Designing an antibody Fv against blr1755

The target is blr1755, an uncharacterized protein from Bradyrhizobium diazoefficiens. The site spans a helical face, several strands and a loop.

Target sequence: MINLTDSAVNAIKSAISSSERRAGGLRVMIEAGGCNGFKYKMGIADEPKPDDTVIDCDGLKVFVDSKSREHLAGTTIDFVLAPESSGFTFHNPNAATNCSCGKSFG

Starting heavy and light variable domains: VH: QVQLVQSGAEVKKPGASVKVSCKASGYTSTDYVTNWMRQAPGQGLEWMGWILPDKGKPTYADKFQGRVTFTLDTSISTAYMELSRLRSDDTAVYYCARFHIRYVDDNYWGQGTLVTVSS VL: DVVMTQSPLSLPVTLGQPASISCRSSQSVVDDLGVIILHWYLQKPGQSPQLLIYLISERASGVPDRFSGSGSGTDFTLKISRVEAEDVGVYYCMQQRGALITFGQGTKLEIK

Co-folded model of the target and the binder:
């Protein structure tokens, strides 16, 4: 199961409320690419795709892409405001390596 | 409840340095960043930079790069800001503030330290 | 560098009337989700600044609901629905972009 910290949930809710787009929740997936062969992808979505796993995180609906689900299992999404890193970071126990930016893995 | 207590007011001559201290009650967690701001008389807030306690690596605003140094002494929960080659336009109240890296509502400011630079 | 421009810089208001303060950023947000790290602070006379609103619209603990924040893109607004005497002071917007923090010039709110 994918986890979001309270900080990440609050940041995503803020982005949704300041957006003019209609939003049902956050969709999360992985794609080939990035410095280590995979990268995380997130976006605001109106509704889940038919095969998405739907999770509720403090009233935020999270749609996990079915093809990505096994790779994302146990991943924690955090939102951090620090001097060398600010924004969303991903901590994935399934990763052999992580990019220093926290947005890709191998 | 966290409080930040800063050192007392200072009067300095142009060309000197000043070192302002900022002591947190209790031990400071690595989840807080110490920020330094200043406010010249009758003017607005100006961010000088910040330092993360875990690595002690500071970031300085461009205007202050080369003149300011931030340090931490975690054994006494105290941050320091040293500003060198002082000029009269460095006269200001200097603030430290502790911002949580995740929870923005968890932030604390020192009482301010007046530094006066006069010949 | 990001420049934060506030207007007005001076805001005299009659007690009980609404007030509105504008803040404009010179740069828009560039990430996929569009999270904007934009906060509002109040500095009451003789005091250190205090957080009012964070992440555009979230009220800090203990802040009355007559304070609200809104905005998107590069334009942000702080509103006070009914000004009270304790609201006097200087209001600052603050944006974080990357490792850098920038304050607006401040808006001095006074009771006329």
């Amino acid at each position: 199961m994918i986890n979001l910290t309270d900080s990440a949930v609050n940041a995503i809710k803020s982005a949704i409320s300041s957006s003019e787009r209609r939003a049902g929740g956050l969709r999360v997936m992985i794609e080939a690419g990035g410095c280590n062969g995979f990268k995380y992808k997130m976006g605001i979505a109106d509704e889940p795709k038919p095969d998405d796993t739907v999770i509720d995180c403090d009233g935020l609906k999270v749609f996990v892409d079915s093809k990505s689900r096994e790779h994302l299992a146990g991943t924690t999404i955090d939102f951090v405001l620090a001097p060398e890193s600010s924004g969303f970071t991903f901590h994935n126990p399934n990763a052999a390596t992580n990019c220093s930016c926290g947005k890709s893995f191998g | 409840q966290v409080q930040l207590v800063q050192s007392g007011a200072e009067v300095k001559k142009p060309g000197a340095s000043v070192k302002v201290s900022c002591k947190a009650s209790g031990y400071t967690s690595t989840d807080y960043v110490t920020n330094w701001m200043r406010q010249a008389p009758g003017q607005g807030l100006e961010w000088m930079g910040w330092i993360l306690p875990d690595k002690g690596k500071p970031t300085y605003a461009d205007k202050f790069q080369g003149r300011v140094t931030f340090t931490l002494d975690t054994s006494i929960s105290t941050a320091y800001m040293e500003l060198s080659r002082l000029r009269s336009d460095d006269t200001a109240v200097y603030y430290c503030a502790r911002f949580h890296i995740r929870y923005v509502d968890d932030n604390y400011w020192g009482q301010g330290t007046l530094v006066t630079v006069s010949s | 560098d990001v420049v934060m421009t506030q207007s007005p810089l001076s805001l005299p208001v009659t007690l009980g009337q609404p007030a509105s303060i504008s803040c404009r950023s010179s740069q828009s947000v560039v990430d996929d989700l569009g999270v904007i790290i934009l906060h509002w602070y109040l500095q009451k006379p003789g005091q250190s600044p205090q957080l009012l609103i964070y992440l555009i619209s979230e009220r800090a603990s203990g802040v009355p609901d007559r304070f609200s924040g809104s905005g998107s893109g590069t334009d942000f607004t702080l509103k006070i629905s009914r000004v009270e005497a304790e609201d006097v002071g200087v209001y600052y917007c603050m944006q974080q972009r990357g490792a850098l923090i920038t304050f607006g010039q401040g808006t001095k709110l006074e009771i006329k």

The structures and outcomes described here all come from computation, and none has been measured. Numbering is sequential along each chain. Residues marked heavy or light belong to the binder, and all others to the target.

In the starting model, the heavy chain meets the stretch from D78 to E84 and reaches the helix at S7. The light chain covers hydrophobic strand residues, including L26, M42, F79 and F88, and touches the helix at A11 and S14. Each variant is made from the running best and compared with it.

1. Light E58, in CDR-L2, has no consistent contact with the target. What does light E58N do? Result: Predicted affinity is slightly higher, and this variant becomes the running best. Asparagine has no consistent partner in this model either. A negative charge is removed, but the contacts do not explain the gain.

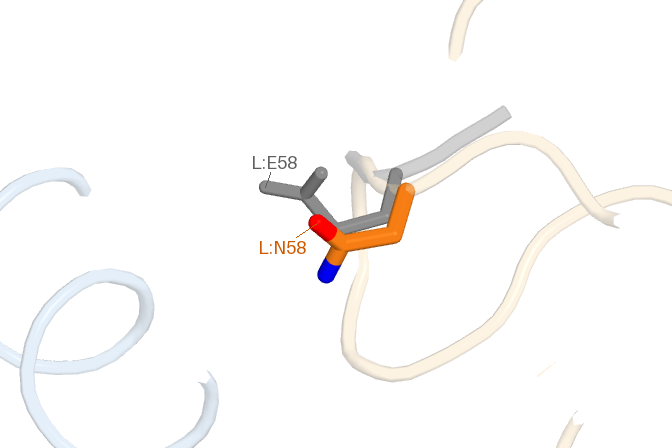
Light E58N, with the old side chain gray and the new one orange; target residues, blue in close-ups, are too distant to appear here. The close-ups each come from a single predicted structure, whose polar contacts are dashed; the discussion ignores those that don't recur across predictions.

2. Light I56, also in CDR-L2, only grazes S18 on the helix. How does light I56L fare? Result: Predicted binding is essentially unchanged, and the replacement is not kept. Leucine rests more fully against S18, and its neighbors gain contacts, including a hydrogen bond from light S57 to S17. Heavy I101 loses its packing against L81, which may offset these additions.

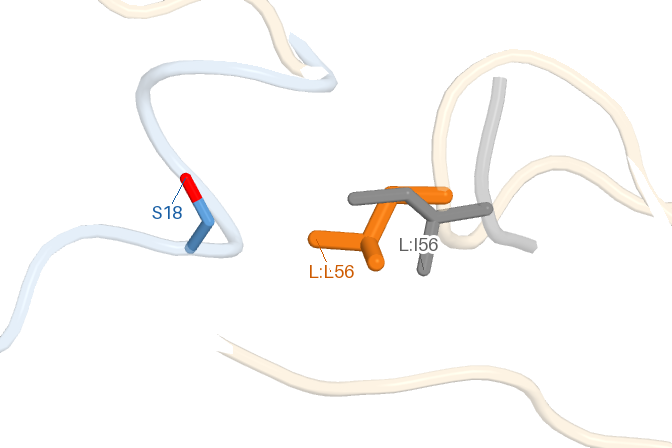
Light I56L beside target S18.

3. Light L33, in CDR-L1, lies against L26, M42, G43 and F88. What follows from light L33F? Result: The predicted effect is about neutral, so the running best stands. The ring keeps M42 and F88 and reaches F90, but gives up L26 and G43. It seems to trade one set of nonpolar contacts for another of similar worth.

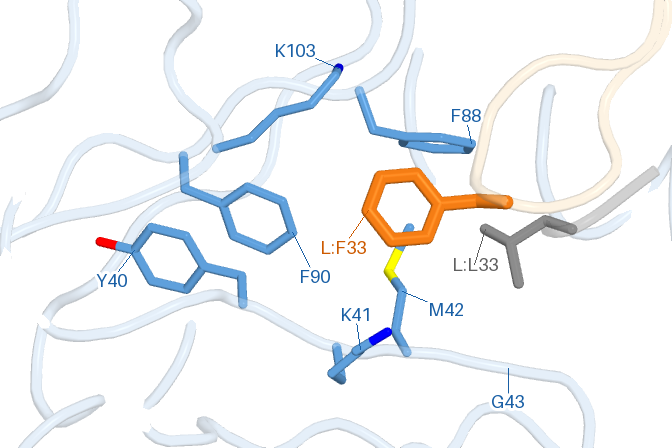
Light L33F near target M42, G43, F88 and F90.

4. Heavy R102, in CDR-H3, forms a salt bridge with D78 and a backbone hydrogen bond to S7, and lies against both residues and V80. What happens with heavy R102Y? Result: Predicted affinity is far lower, and arginine stays. The variant cannot be placed reliably on the target, so its contacts are unknown. A plausible cause is that neutral tyrosine cannot supply the charge that pairs with D78.

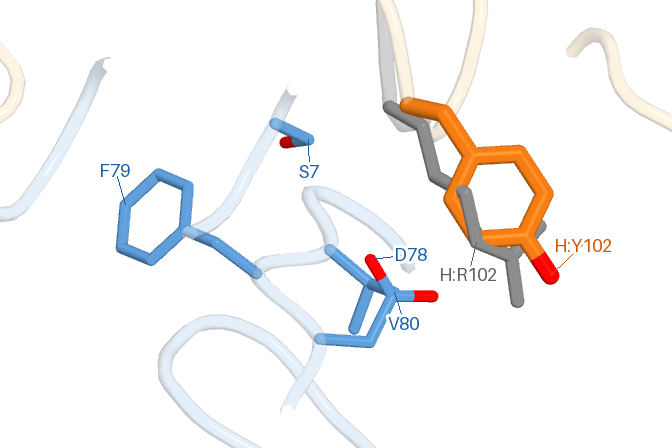
Heavy R102Y with target S7, D78, F79 and V80.

5. Light L33 still touches L26, M42, G43 and F88. How does light L33V compare? Result: Predicted binding is improved, and valine is carried forward. It retains L26, M42 and F88 and drops only G43. The shorter, branched side chain may fit this hydrophobic patch with less crowding, although no new contact accounts for the gain.

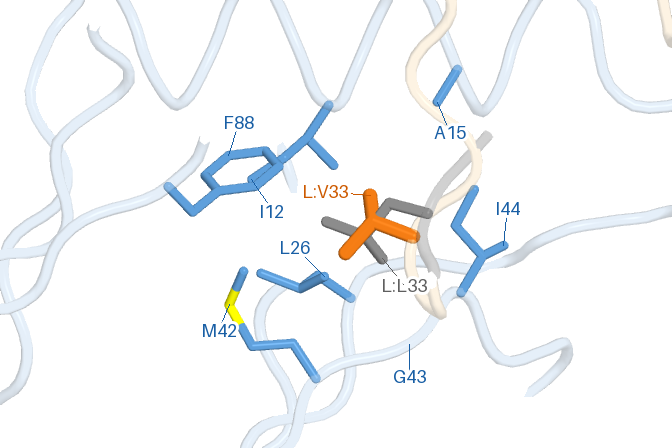
Light L33V among target L26, M42, G43 and F88.

6. Light Q96, in CDR-L3, hydrogen bonds to S86 in the target loop. What is the effect of light Q96N? Result: Predicted binding is about unchanged, and glutamine remains. The shorter amide loses that bond and just brushes L81. Among other shifts, light V33 gains a backbone hydrogen bond with I44, while heavy R102 loses its contacts with S7. The bond to S86 appears dispensable, or its loss is compensated.

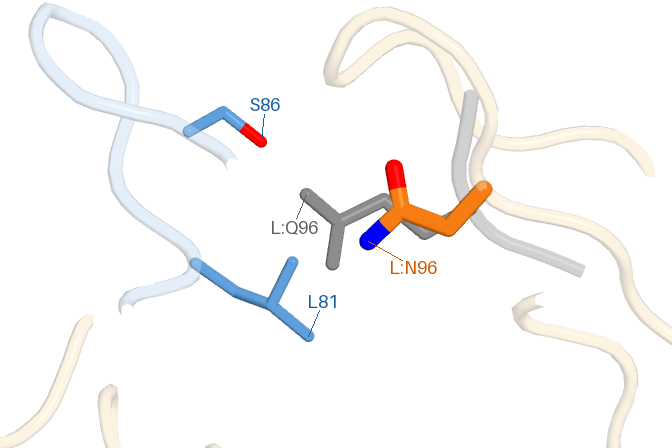
Light Q96N with target L81 and S86.

7. Light I56 still makes only glancing contact with S18. What does light I56L do now that light V33 is present? Result: The replacement is computed to be favorable and joins the running best. Leucine itself hardly reaches S18. Elsewhere, heavy V33 gains contact with A82, light D31 with F88 and light Q96 with L81, while the bond to S86 and some packing on P83 disappear. The interface may settle differently in this background, but the local contacts do not explain the contrast with variant 2.

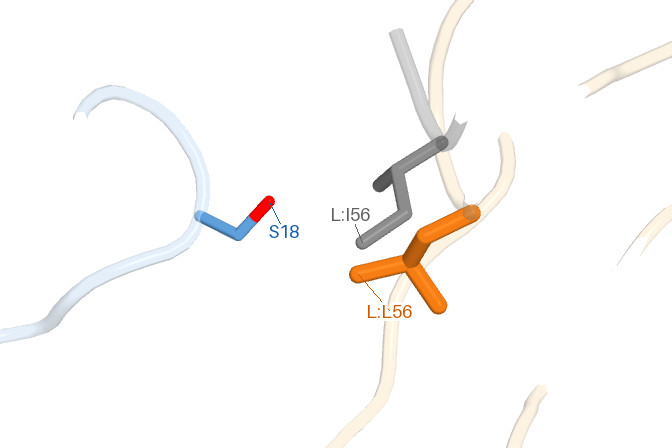
Light I56L next to target S18.

8. Heavy K55, in CDR-H2, forms a salt bridge with E84 in the target loop. How does heavy K55H turn out? Result: The predicted effect is strongly negative, so lysine is retained. Histidine makes no lasting target contact. Being shorter and mostly uncharged at neutral pH, it probably cannot replace lysine as a partner for E84, and added packing elsewhere on L81 and P83 does not make up the loss.

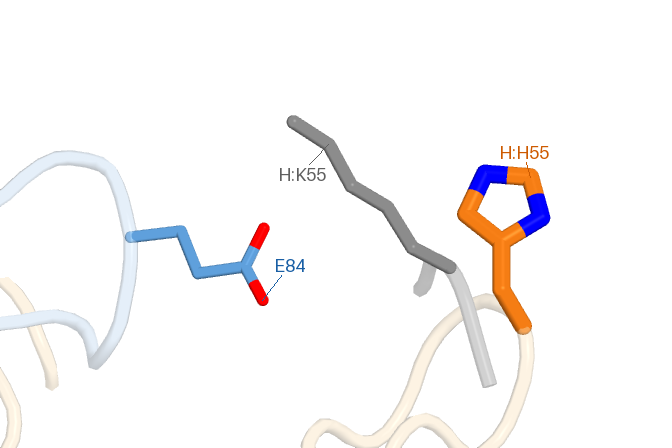
Heavy K55H with target E84.

9. Heavy R102 still contacts S7 and V80 and pairs with D78. What does heavy R102Y give in the current running best? Result: Predicted binding is again greatly reduced, and the variant is set aside. Tyrosine keeps the backbone hydrogen bond to S7 and lies against D78 and V80, but the salt bridge and packing on S7 are gone. This suggests that filling the space is not enough without the positive charge.

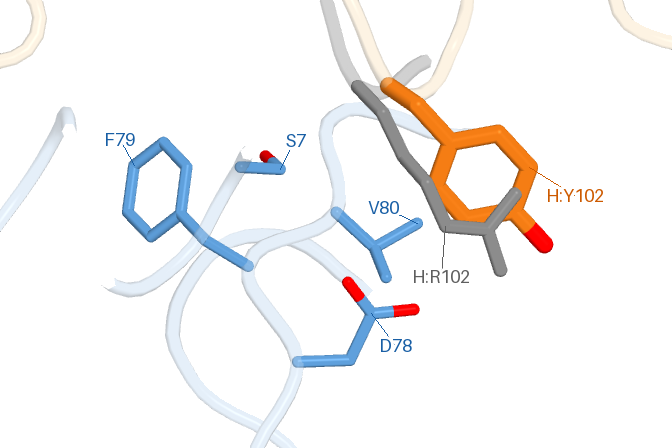
Heavy R102Y alongside target S7, D78, F79 and V80.

10. Heavy L52, in CDR-H2, has no persistent target contact in the running best. What comes of heavy L52Y? Result: Predicted affinity is about the same, and leucine stays. Tyrosine reaches A82 and P83, while heavy V33 loses A82 and light D31 loses F88. The ring may simply redistribute the packing.

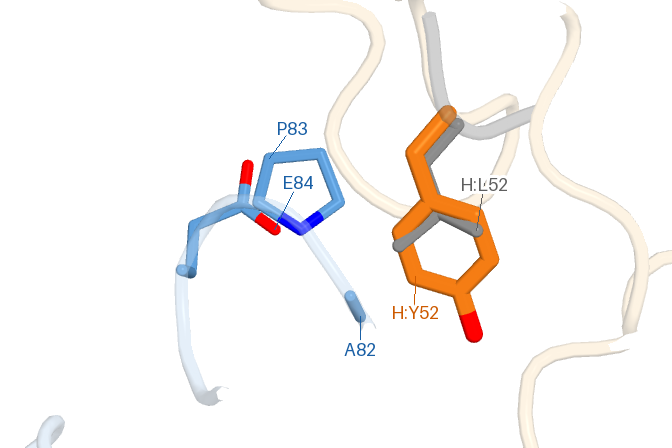
Heavy L52Y near target A82, P83 and E84.

11. Heavy W50, also in CDR-H2, covers L81, A82 and P83. How does heavy W50M affect the design? Result: Predicted binding is roughly unchanged, and the replacement is not adopted. Methionine touches only P83, but heavy L52 and light A99 now meet that proline too, and heavy I101 packs against L81. These residues may compensate for the missing indole ring.

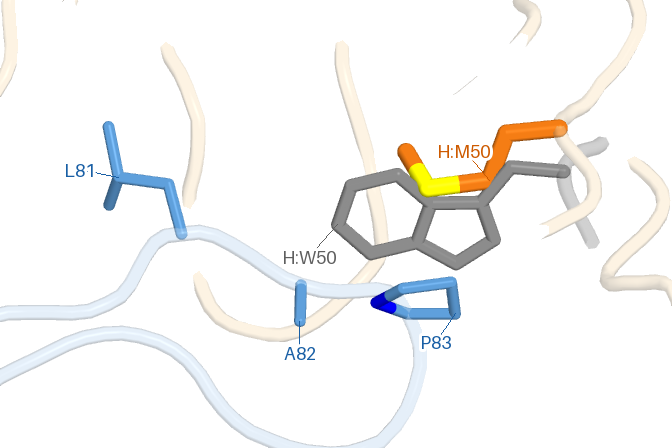
Heavy W50M with target L81, A82 and P83.

12. Light V33 now sits against M42 and F88. What is the outcome of light V33F? Result: The replacement is computed to be unfavorable, so valine remains. Phenylalanine keeps both contacts and adds F90, but light D31 loses F88 and heavy R102 loses its hydrogen bond to S7. The extra bulk may shift the binder. This agrees with variant 3, where phenylalanine only matches the leucine that valine goes on to surpass.

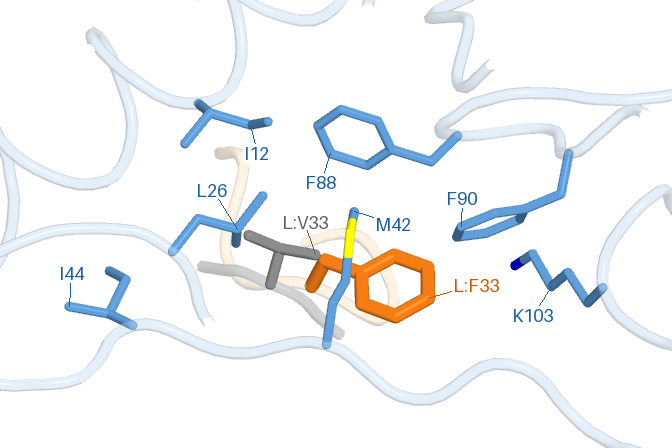
Light V33F among target L26, M42, F88 and F90.

13. Light D31, in CDR-L1, rests against F88. What does light D31W bring? Result: Predicted affinity is lower, and aspartate is kept. Tryptophan contacts S86 and G87 instead, light D32 takes over at F88, and light Q96 loses L81. The large ring may be hard to accommodate without disturbing the nearby packing.

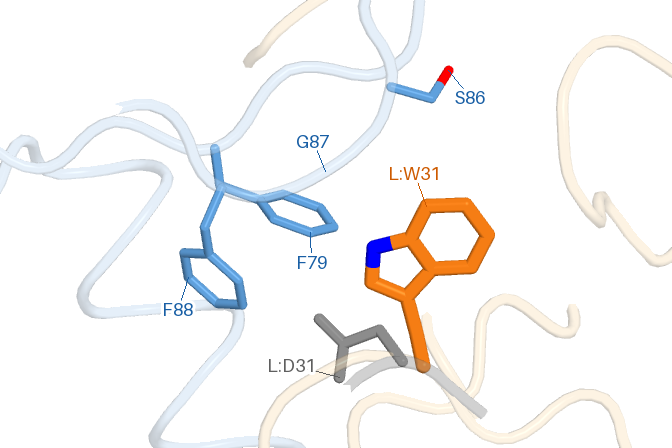
Light D31W with target F79, S86, G87 and F88.

14. Light V33 retains its contacts with M42 and F88. How does light V33Y perform? Result: Predicted binding is sharply reduced, and the running best holds. Tyrosine touches M42, F88 and K103, and light D32 gains a salt bridge with K103, but heavy R102 loses packing against S7 and D78. Bulk may again shift the interface, and a hydroxyl near a hydrophobic patch could explain why tyrosine fares worse than phenylalanine.

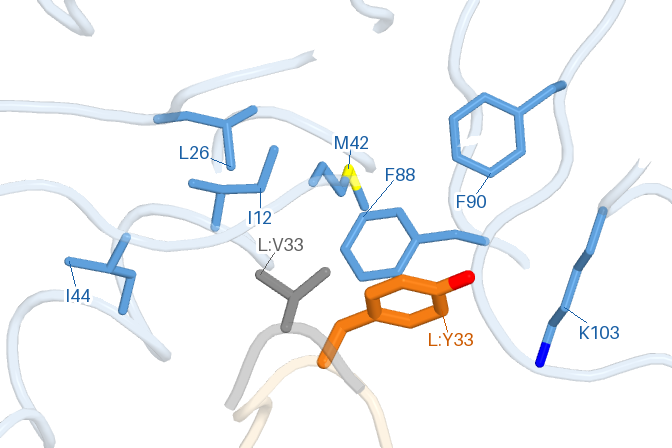
Light V33Y near target M42, F88, F90 and K103.

15. Heavy R102 holds its salt bridge with D78 and its contacts with S7 and V80. What happens with heavy R102N? Result: The predicted effect is strongly negative, and arginine is retained. No dependable model of the complex emerges to show new contacts. Asparagine is short and neutral, so loss of the D78 salt bridge is a likely cause, as with tyrosine.

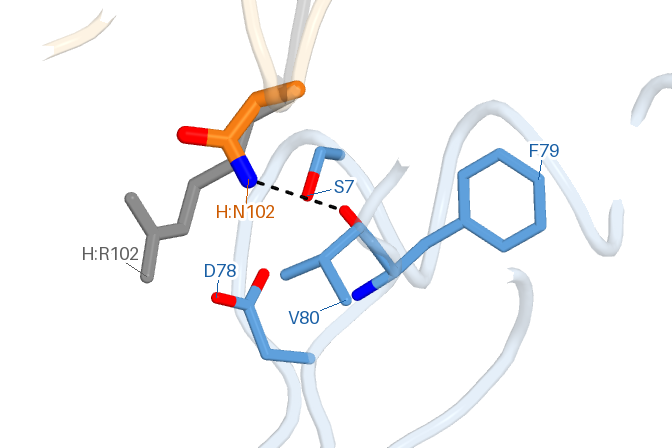
Heavy R102N with target S7, D78, F79 and V80.

The overall best is variant 7, which carries light E58N, light L33V and light I56L. Its predicted affinity is far higher than that of the starting design, and its interface is modelled with moderate confidence.

Final sequences: VH: QVQLVQSGAEVKKPGASVKVSCKASGYTSTDYVTNWMRQAPGQGLEWMGWILPDKGKPTYADKFQGRVTFTLDTSISTAYMELSRLRSDDTAVYYCARFHIRYVDDNYWGQGTLVTVSS VL: DVVMTQSPLSLPVTLGQPASISCRSSQSVVDDVGVIILHWYLQKPGQSPQLLIYLLSNRASGVPDRFSGSGSGTDFTLKISRVEAEDVGVYYCMQQRGALITFGQGTKLEIK

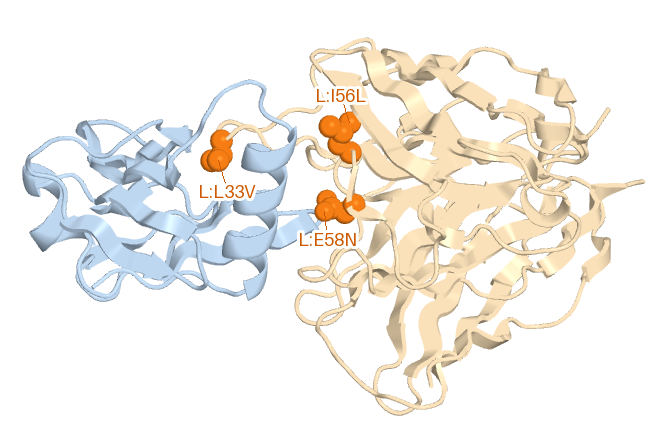
The final complex, with the target pale blue, the binder pale orange and the side chains that differ from the start as orange spheres.

The predictions favor long, positively charged side chains opposite the site's acidic residues: heavy R102 at D78 and heavy K55 at E84. Between them, heavy I101 forms a backbone hydrogen bond with L81, and heavy V33 and heavy W50 cover A82 and P83, with methionine an adequate substitute for the tryptophan.

On the light chain, the predictions favor a compact hydrophobic residue at position 33, against M42 and F88. Light V35 and light I37 extend that nonpolar surface, though neither is varied here. Light L56 helps in the background containing light V33, and light N58, which hydrogen bonds to S14 in the final model, gives a slight benefit. The predictions argue against removing either salt bridge, and against aromatic rings at light position 33 or tryptophan at light position 31, even when they add new contacts.